Side-chain replacements in a minibinder against a Pseudomonas DUF3077 protein

The target is a DUF3077 domain-containing protein from Pseudomonas.

Target sequence: MNRLPSTETAAVPFTDGLFSVCPGADVSDALEHASNILGCMHELTITVSESERPGVEVFAIQYLNEMAKALVDSAVQGMLARGRGR

Starting binder: MSLEKRVPGFEPLSLKQIEKDLKELLKELEKSDDPEAKKLAKEIKRDVSVVKKALSVYVPSPEVKEEFMKIFLQAQKNSIEDFLERKKKEKKKN

Structure prediction before any mutation:
Amino acid sequence: MNRLPSTETAAVPFTDGLFSVCPGADVSDALEHASNILGCMHELTITVSESERPGVEVFAIQYLNEMAKALVDSAVQGMLARGRGR
Amino acid sequence: MSLEKRVPGFEPLSLKQIEKDLKELLKELEKSDDPEAKKLAKEIKRDVSVVKKALSVYVPSPEVKEEFMKIFLQAQKNSIEDFLERKKKEKKKN
């Protein structure tokens, strides 16, 4: 059985270091999840623009944004580490 | 530090109660003949699935996952409640 080489995510903290992205995941999967999270944020942003009392929705967007950003950063760091050979 | 402590005005319900309430609201949307209600239900179901999956794979702390889910699901519940209030007002404007 052959295992294809893969690029893996790096650990990246987010939400003021409250938690972090787990390292070692497939970069392609992490980016797909980040893309899907951005879609959720887009829909929540529309809800906020139509809401008379936005509150928890804004914080949900903030935390989803931090997660999506951390996933992208984790993937980028994983790709850079693979290319540089530390 | 708790995520809930960073959200001003957030009134804590248990995750189970928020999930139950959201499930009931989604059933109401799905039973509606209004295509806008059906679209909202489909979008919310997809988004909940996306967030649950991402949290399960990338966030190992069960406590952080629960707190994040509470905030996110409450936002979705509020979205449905706002939609239903708007529809009630539209029916009264005959």

Every structure and binding outcome below comes from prediction, not measurement.

1. The first mutant combines R6H, R46K and D47Y. Binder R6 and R46 form salt bridges with target D16 and E43 respectively, while D47 lies against target C40, near the like charge of E43. This variant is predicted to bind more weakly than the starting binder, which remains the working design. It has no reliable pose, so the contacts cannot explain the loss.

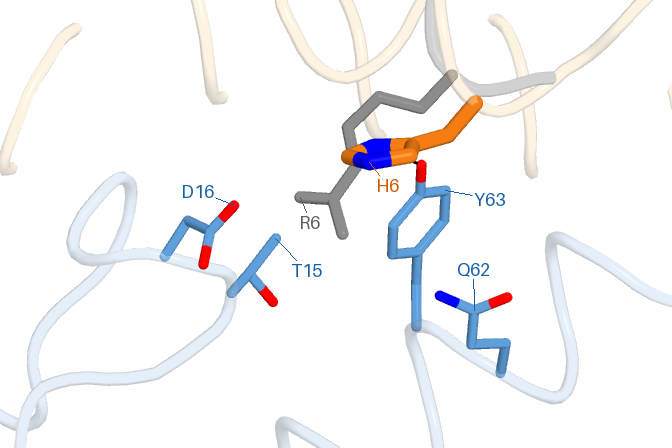
R6H near target D16 and Y63, with the old side chain gray, the new one orange and target residues blue. Throughout, dashed lines are the polar contacts of just the one model drawn; the text counts only contacts that most of the models share.

2. M1L, R46H and F72P alter a residue grazing target L18, the bridge to target E43, and a ring resting on target L44 and L64. With these replacements, the target is expected to find the binder a much looser partner. No dependable complex emerges. Proline lacks a backbone NH and may disrupt the binder's third helix.

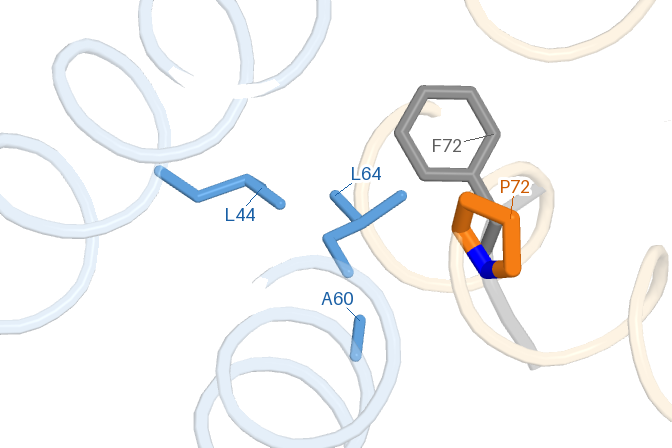
F72P, overlaid on the earlier pose, near target L44, A60 and L64.

3. R6Q, E43S and V51A affect the bridge to target D16, a binder glutamate facing the target's own E43, and a valine skimming target C40 and L64. The predictions flag probably no change in affinity, and the working design stands. S43 hydrogen-bonds to target E43, Q6 only brushes target F59, and A51 makes no lasting contact. Relief of repulsion may offset the lost bridge, or neither may matter much.

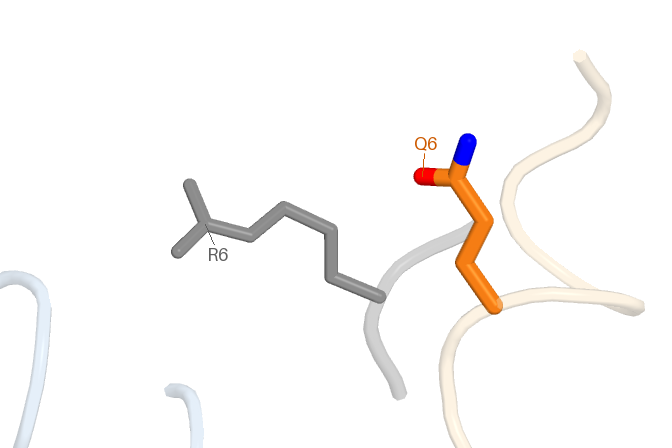
R6Q, with the old binder overlaid on the new pose and no target residue close enough to draw.

4. D47I, Y58Q and V59M come next. Binder D47 meets target C40 and V59 meets target F19, while Y58 contacts target A25, A30, H33 and L71 and pairs its backbone with C22. The variant is predicted to bind far more weakly than the working design and cannot be placed with confidence. Losing the well-connected ring is a plausible cause, though not an isolated one.

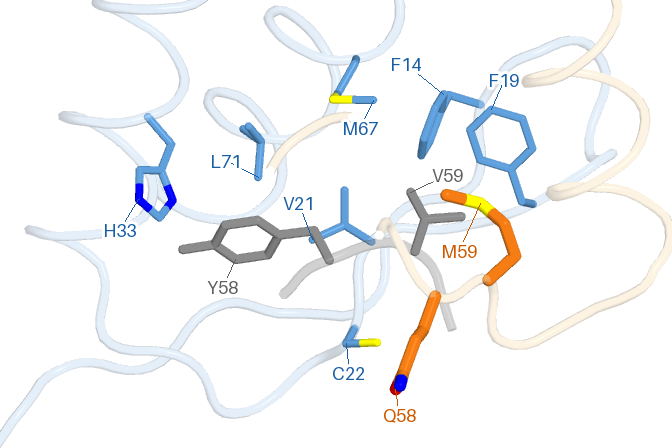
Y58Q and V59M, overlaid on the earlier pose, near target F19, C22, H33 and L71.

5. E43G removes the binder charge facing target E43, and N78I replaces a residue at the fringe of target V56 and E57. The target should find this an unchanged partner, according to the prediction, and neither replacement is kept. I78 settles against V56 and E57, but G43 has no stable contact and binder R46 loses its bridge. Again, removing the like charge brings no evident net benefit.

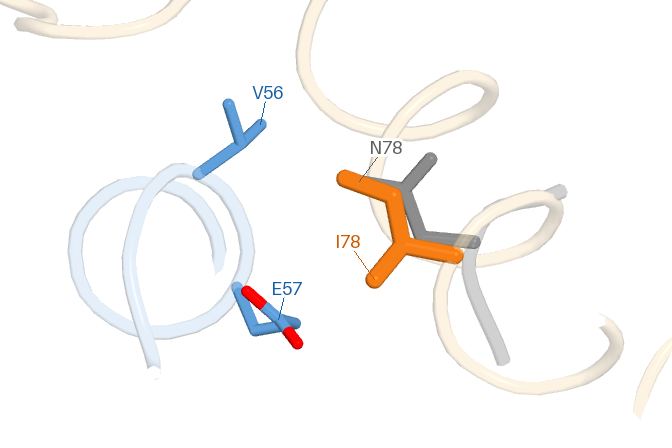
N78I beside target V56 and E57.

6. R6K, Y58R and V59Y alter the bridge to target D16, the ring beside target H33 and L71, and the valine on target F19. The predictions flag a possible large loss of affinity and give no trustworthy pose. Arginine may be a poor substitute for a ring among mostly nonpolar neighbours.

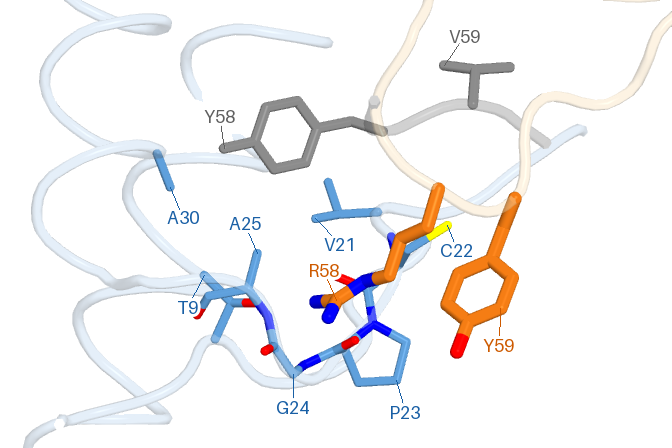
Y58R and V59Y, overlaid on the earlier pose, near target V21, C22, A25 and A30.

7. D47E lengthens the acid beside target C40, S56G trims a residue with no persistent contact, and V59E replaces the valine on target F19. This variant is expected to bind far more strongly, and all three replacements enter the working design. E47 rests against target C40 and E43 despite the like charge, and E59 lies on target C22. Binder V57 now supplies the backbone bond to C22, while Y58 sits among target F14, F19, V21, M67 and L71. Glycine's flexibility may permit this rearrangement at the end of the second helix, but no replacement can be credited alone.

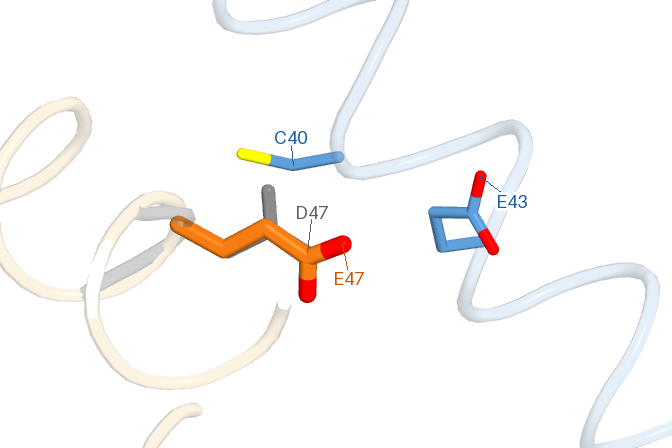
D47E beside target C40 and E43.

8. L3G, Y58K and S79L replace the leucine on target L18, F19 and Y63, the repositioned tyrosine, and a serine hydrogen-bonded to target T47. The target is predicted to find this a far looser partner. No reliable pose results, although stripping two hydrophobic anchors would be a reasonable explanation.

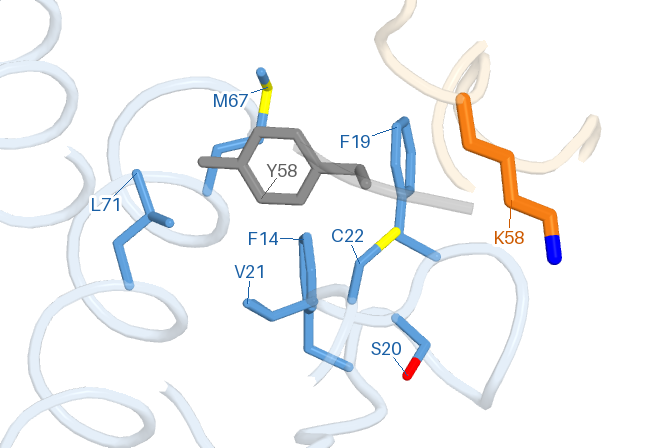
Y58K, overlaid on the earlier pose, near target F14, F19, V21, M67 and L71.

9. E47A, V51F and Y58F alter the acid on target C40 and E43, the valine near target L64, and the tyrosine hydrogen-bonded to the backbone of target M67. The predictions flag a possible steep fall in affinity. A47 retains only marginal contact, while F51 reaches target L64 and M67. F58 keeps most of its neighbours but loses F19 and the hydrogen bond. The hydroxyl may matter, though the shortened residue 47 or the bulk of F51 could also be responsible.

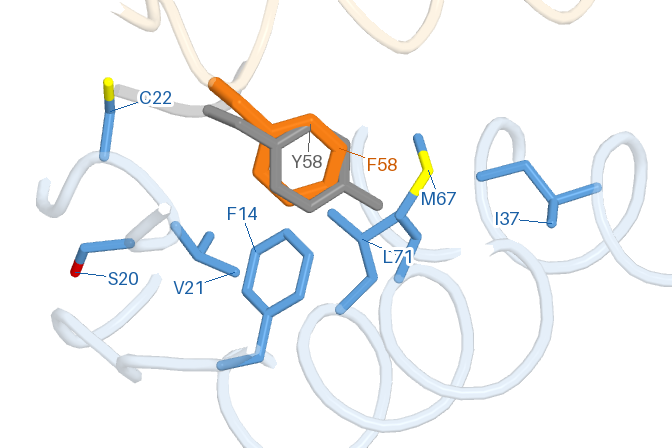
Y58F among target F14, V21, M67 and L71.

10. R6Q, K53L and V64P change the bridge to target D16, a lysine brushing target H33, and a valine on target L18 and F19. Much weaker binding is predicted. Q6 hydrogen-bonds to target Y63, and L53 and P64 keep their predecessors' contacts, but binder Y58 and F68 both leave target F19. Since R6Q appeared harmless in the third mutant, albeit on another background, proline in the third helix is a reasonable suspect.

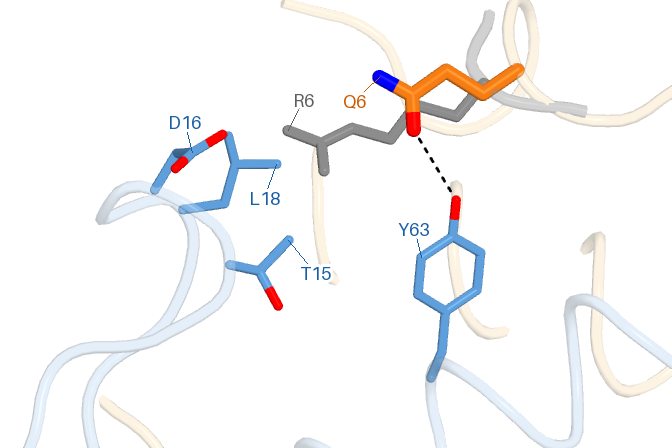
R6Q near target D16, L18 and Y63.

11. F68Y adds a hydroxyl to a ring set among target F19, Y63, L64 and M67, and R86Y replaces a residue just reaching target E50. The target is expected to find the mutant a much looser partner. Y68 hydrogen-bonds to target T15 and E66 but leaves L64, binder L3 loses target F19 and Y63, and Y86 has no stable contact. The new polar bonds seem to come at the expense of hydrophobic packing.

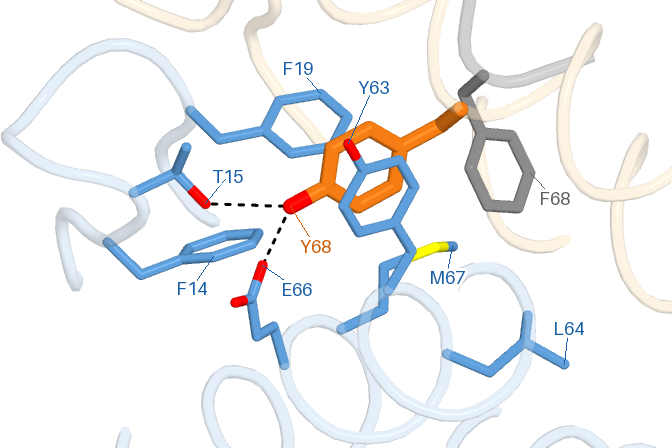
F68Y among target T15, F19, Y63, E66 and M67.

12. R6Y and E47S replace the arginine paired with target D16 and the glutamate on target C40 and E43. The predictions flag a possible large affinity loss. Y6 offers D16 only a neutral hydrogen bond, S47 touches C40 but not E43, and binder L3 loses its backbone bond to target Y63. Weaker charge pairing and shorter reach may both contribute.

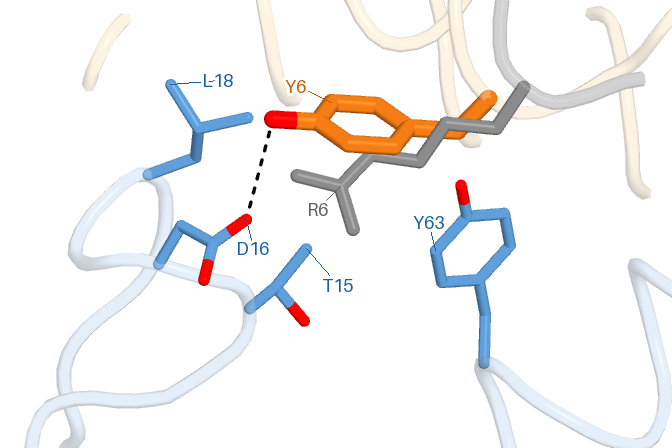
R6Y near target D16 and Y63.

13. R6L and E59R remove the bridge to target D16 and reverse the charge of the residue lying on target C22. This variant is predicted to bind far more weakly than the working design. Without a credible pose, the two effects cannot be traced or separated.

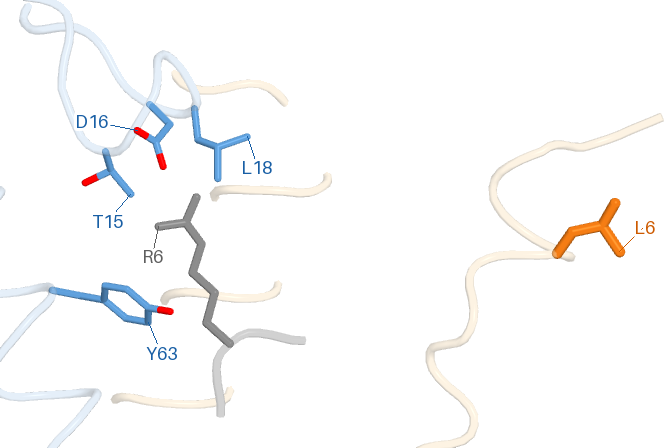
R6L, overlaid on the earlier pose, near target D16, L18 and Y63.

14. V57M lengthens a residue touching target H33 and L71, and P60A replaces the proline on target F19. The target is predicted to find this a tighter partner, and both replacements join the working design. M57 keeps the backbone bond to target C22 and extends to A25 and A30, where binder Y58 originally lay. A60 stays on F19. Methionine probably fills space that valine cannot reach, although P60A may contribute too.

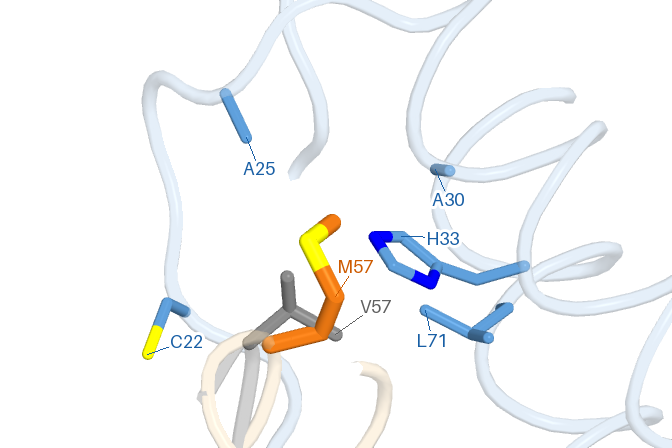
V57M among target C22, A25, A30, H33 and L71.

15. E59Y, I71Y and E85D alter a residue backbone-paired with target S20, an isoleucine on target V56, A60 and Y63, and an acid with no lasting contact. The predictions flag a possible loss of affinity. Y59 preserves its contacts and D85 remains unengaged, but Y71 trades target A60 for F59. Binder P8 loses F59 and R6 loses its bridge, suggesting that the larger ring crowds the binder's N-terminal loop.

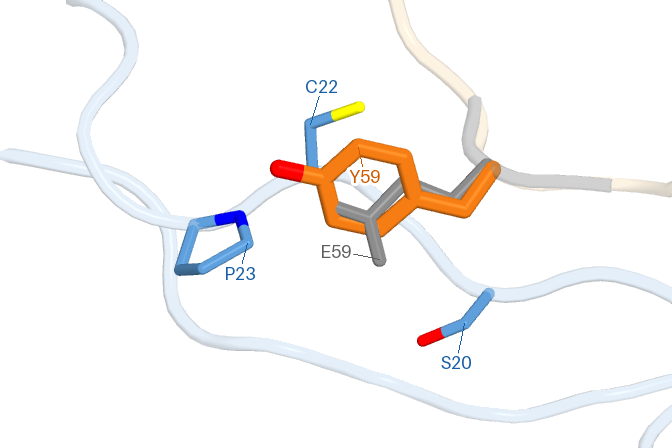
E59Y beside target S20, C22 and P23.

16. A54K, Y58F and S79I replace an alanine on target H33 and I37 and remove the hydroxyls of residues bonded to target M67 and T47. Far weaker binding is expected. K54 hydrogen-bonds to H33 but leaves I37, and I79 touches target T47 and E57 without a hydrogen bond. F58 again loses target F19 and the M67 bond, which strengthens the case for tyrosine without isolating it.

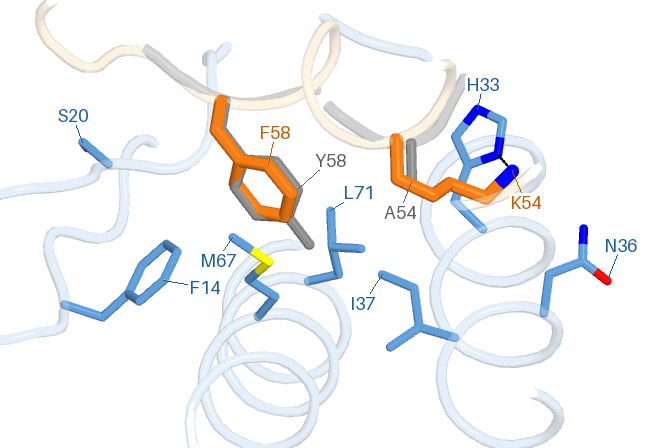
Y58F and A54K near target F14, H33, I37, M67 and L71.

17. L3Y, A54Y and A75K enlarge the leucine on target L18, F19 and Y63, the alanine on target H33 and I37, and the alanine on target V56 and E57. The target is predicted to find this a much looser partner. No convincing pose is obtained, perhaps because these close contacts leave little room.

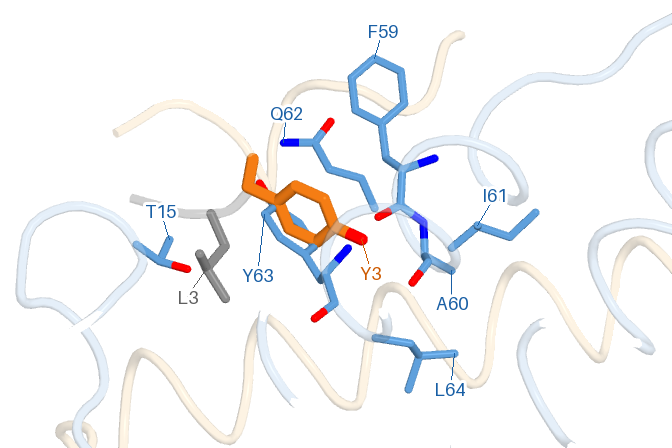
L3Y, overlaid on the earlier pose, near target F59, Q62 and Y63.

The best design is the fourteenth mutant, carrying D47E, S56G, V57M, V59E and P60A. Its interface is modelled with confidence, and it is predicted to bind far more strongly than the starting binder.

Final binder: MSLEKRVPGFEPLSLKQIEKDLKELLKELEKSDDPEAKKLAKEIKREVSVVKKALGMYEASPEVKEEFMKIFLQAQKNSIEDFLERKKKEKKKN

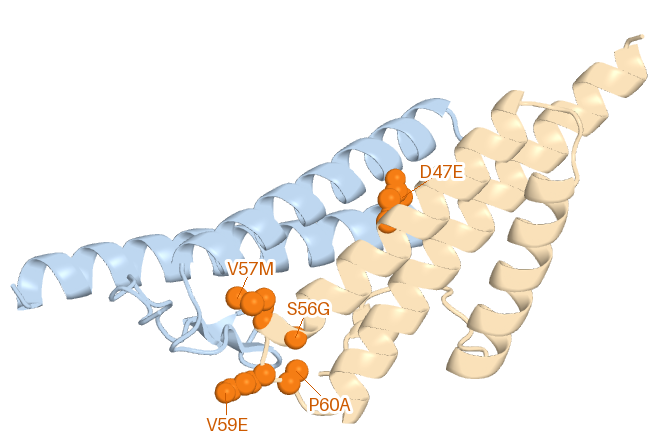
The final complex, with the target pale blue, the binder pale orange and the side chains that differ from the start as orange spheres.

The predictions favor a largely hydrophobic interface edged with backbone hydrogen bonds. At its centre, binder position 57 suits a long, flexible nonpolar side chain reaching target A25 and A30, and position 58 suits a tyrosine lying among target F14, F19, V21 and L71 and bonding to M67. The backbones of binder 57 and 59 pair with target C22 and S20, with glycine at 56 and alanine at 60 alongside. Binder L3, V64, F68, I71 and F72 cover the nonpolar surface running from target L18 and F19 to V56, Y63, L64 and M67. Small residues appear to suit 54 and 75, and the preferred design has glutamate at 47 and 59, arginine at 6 facing target D16, and serine at 79 facing target T47.

The predictions disfavor mutants that lose the tyrosine at 58, put proline in the third helix, add a hydroxyl at 68 or add bulk at 54, 71 or 75. Mutants that remove the like charge near target E43 show no predicted gain. Because every mutant combines replacements, each of these preferences remains an inference.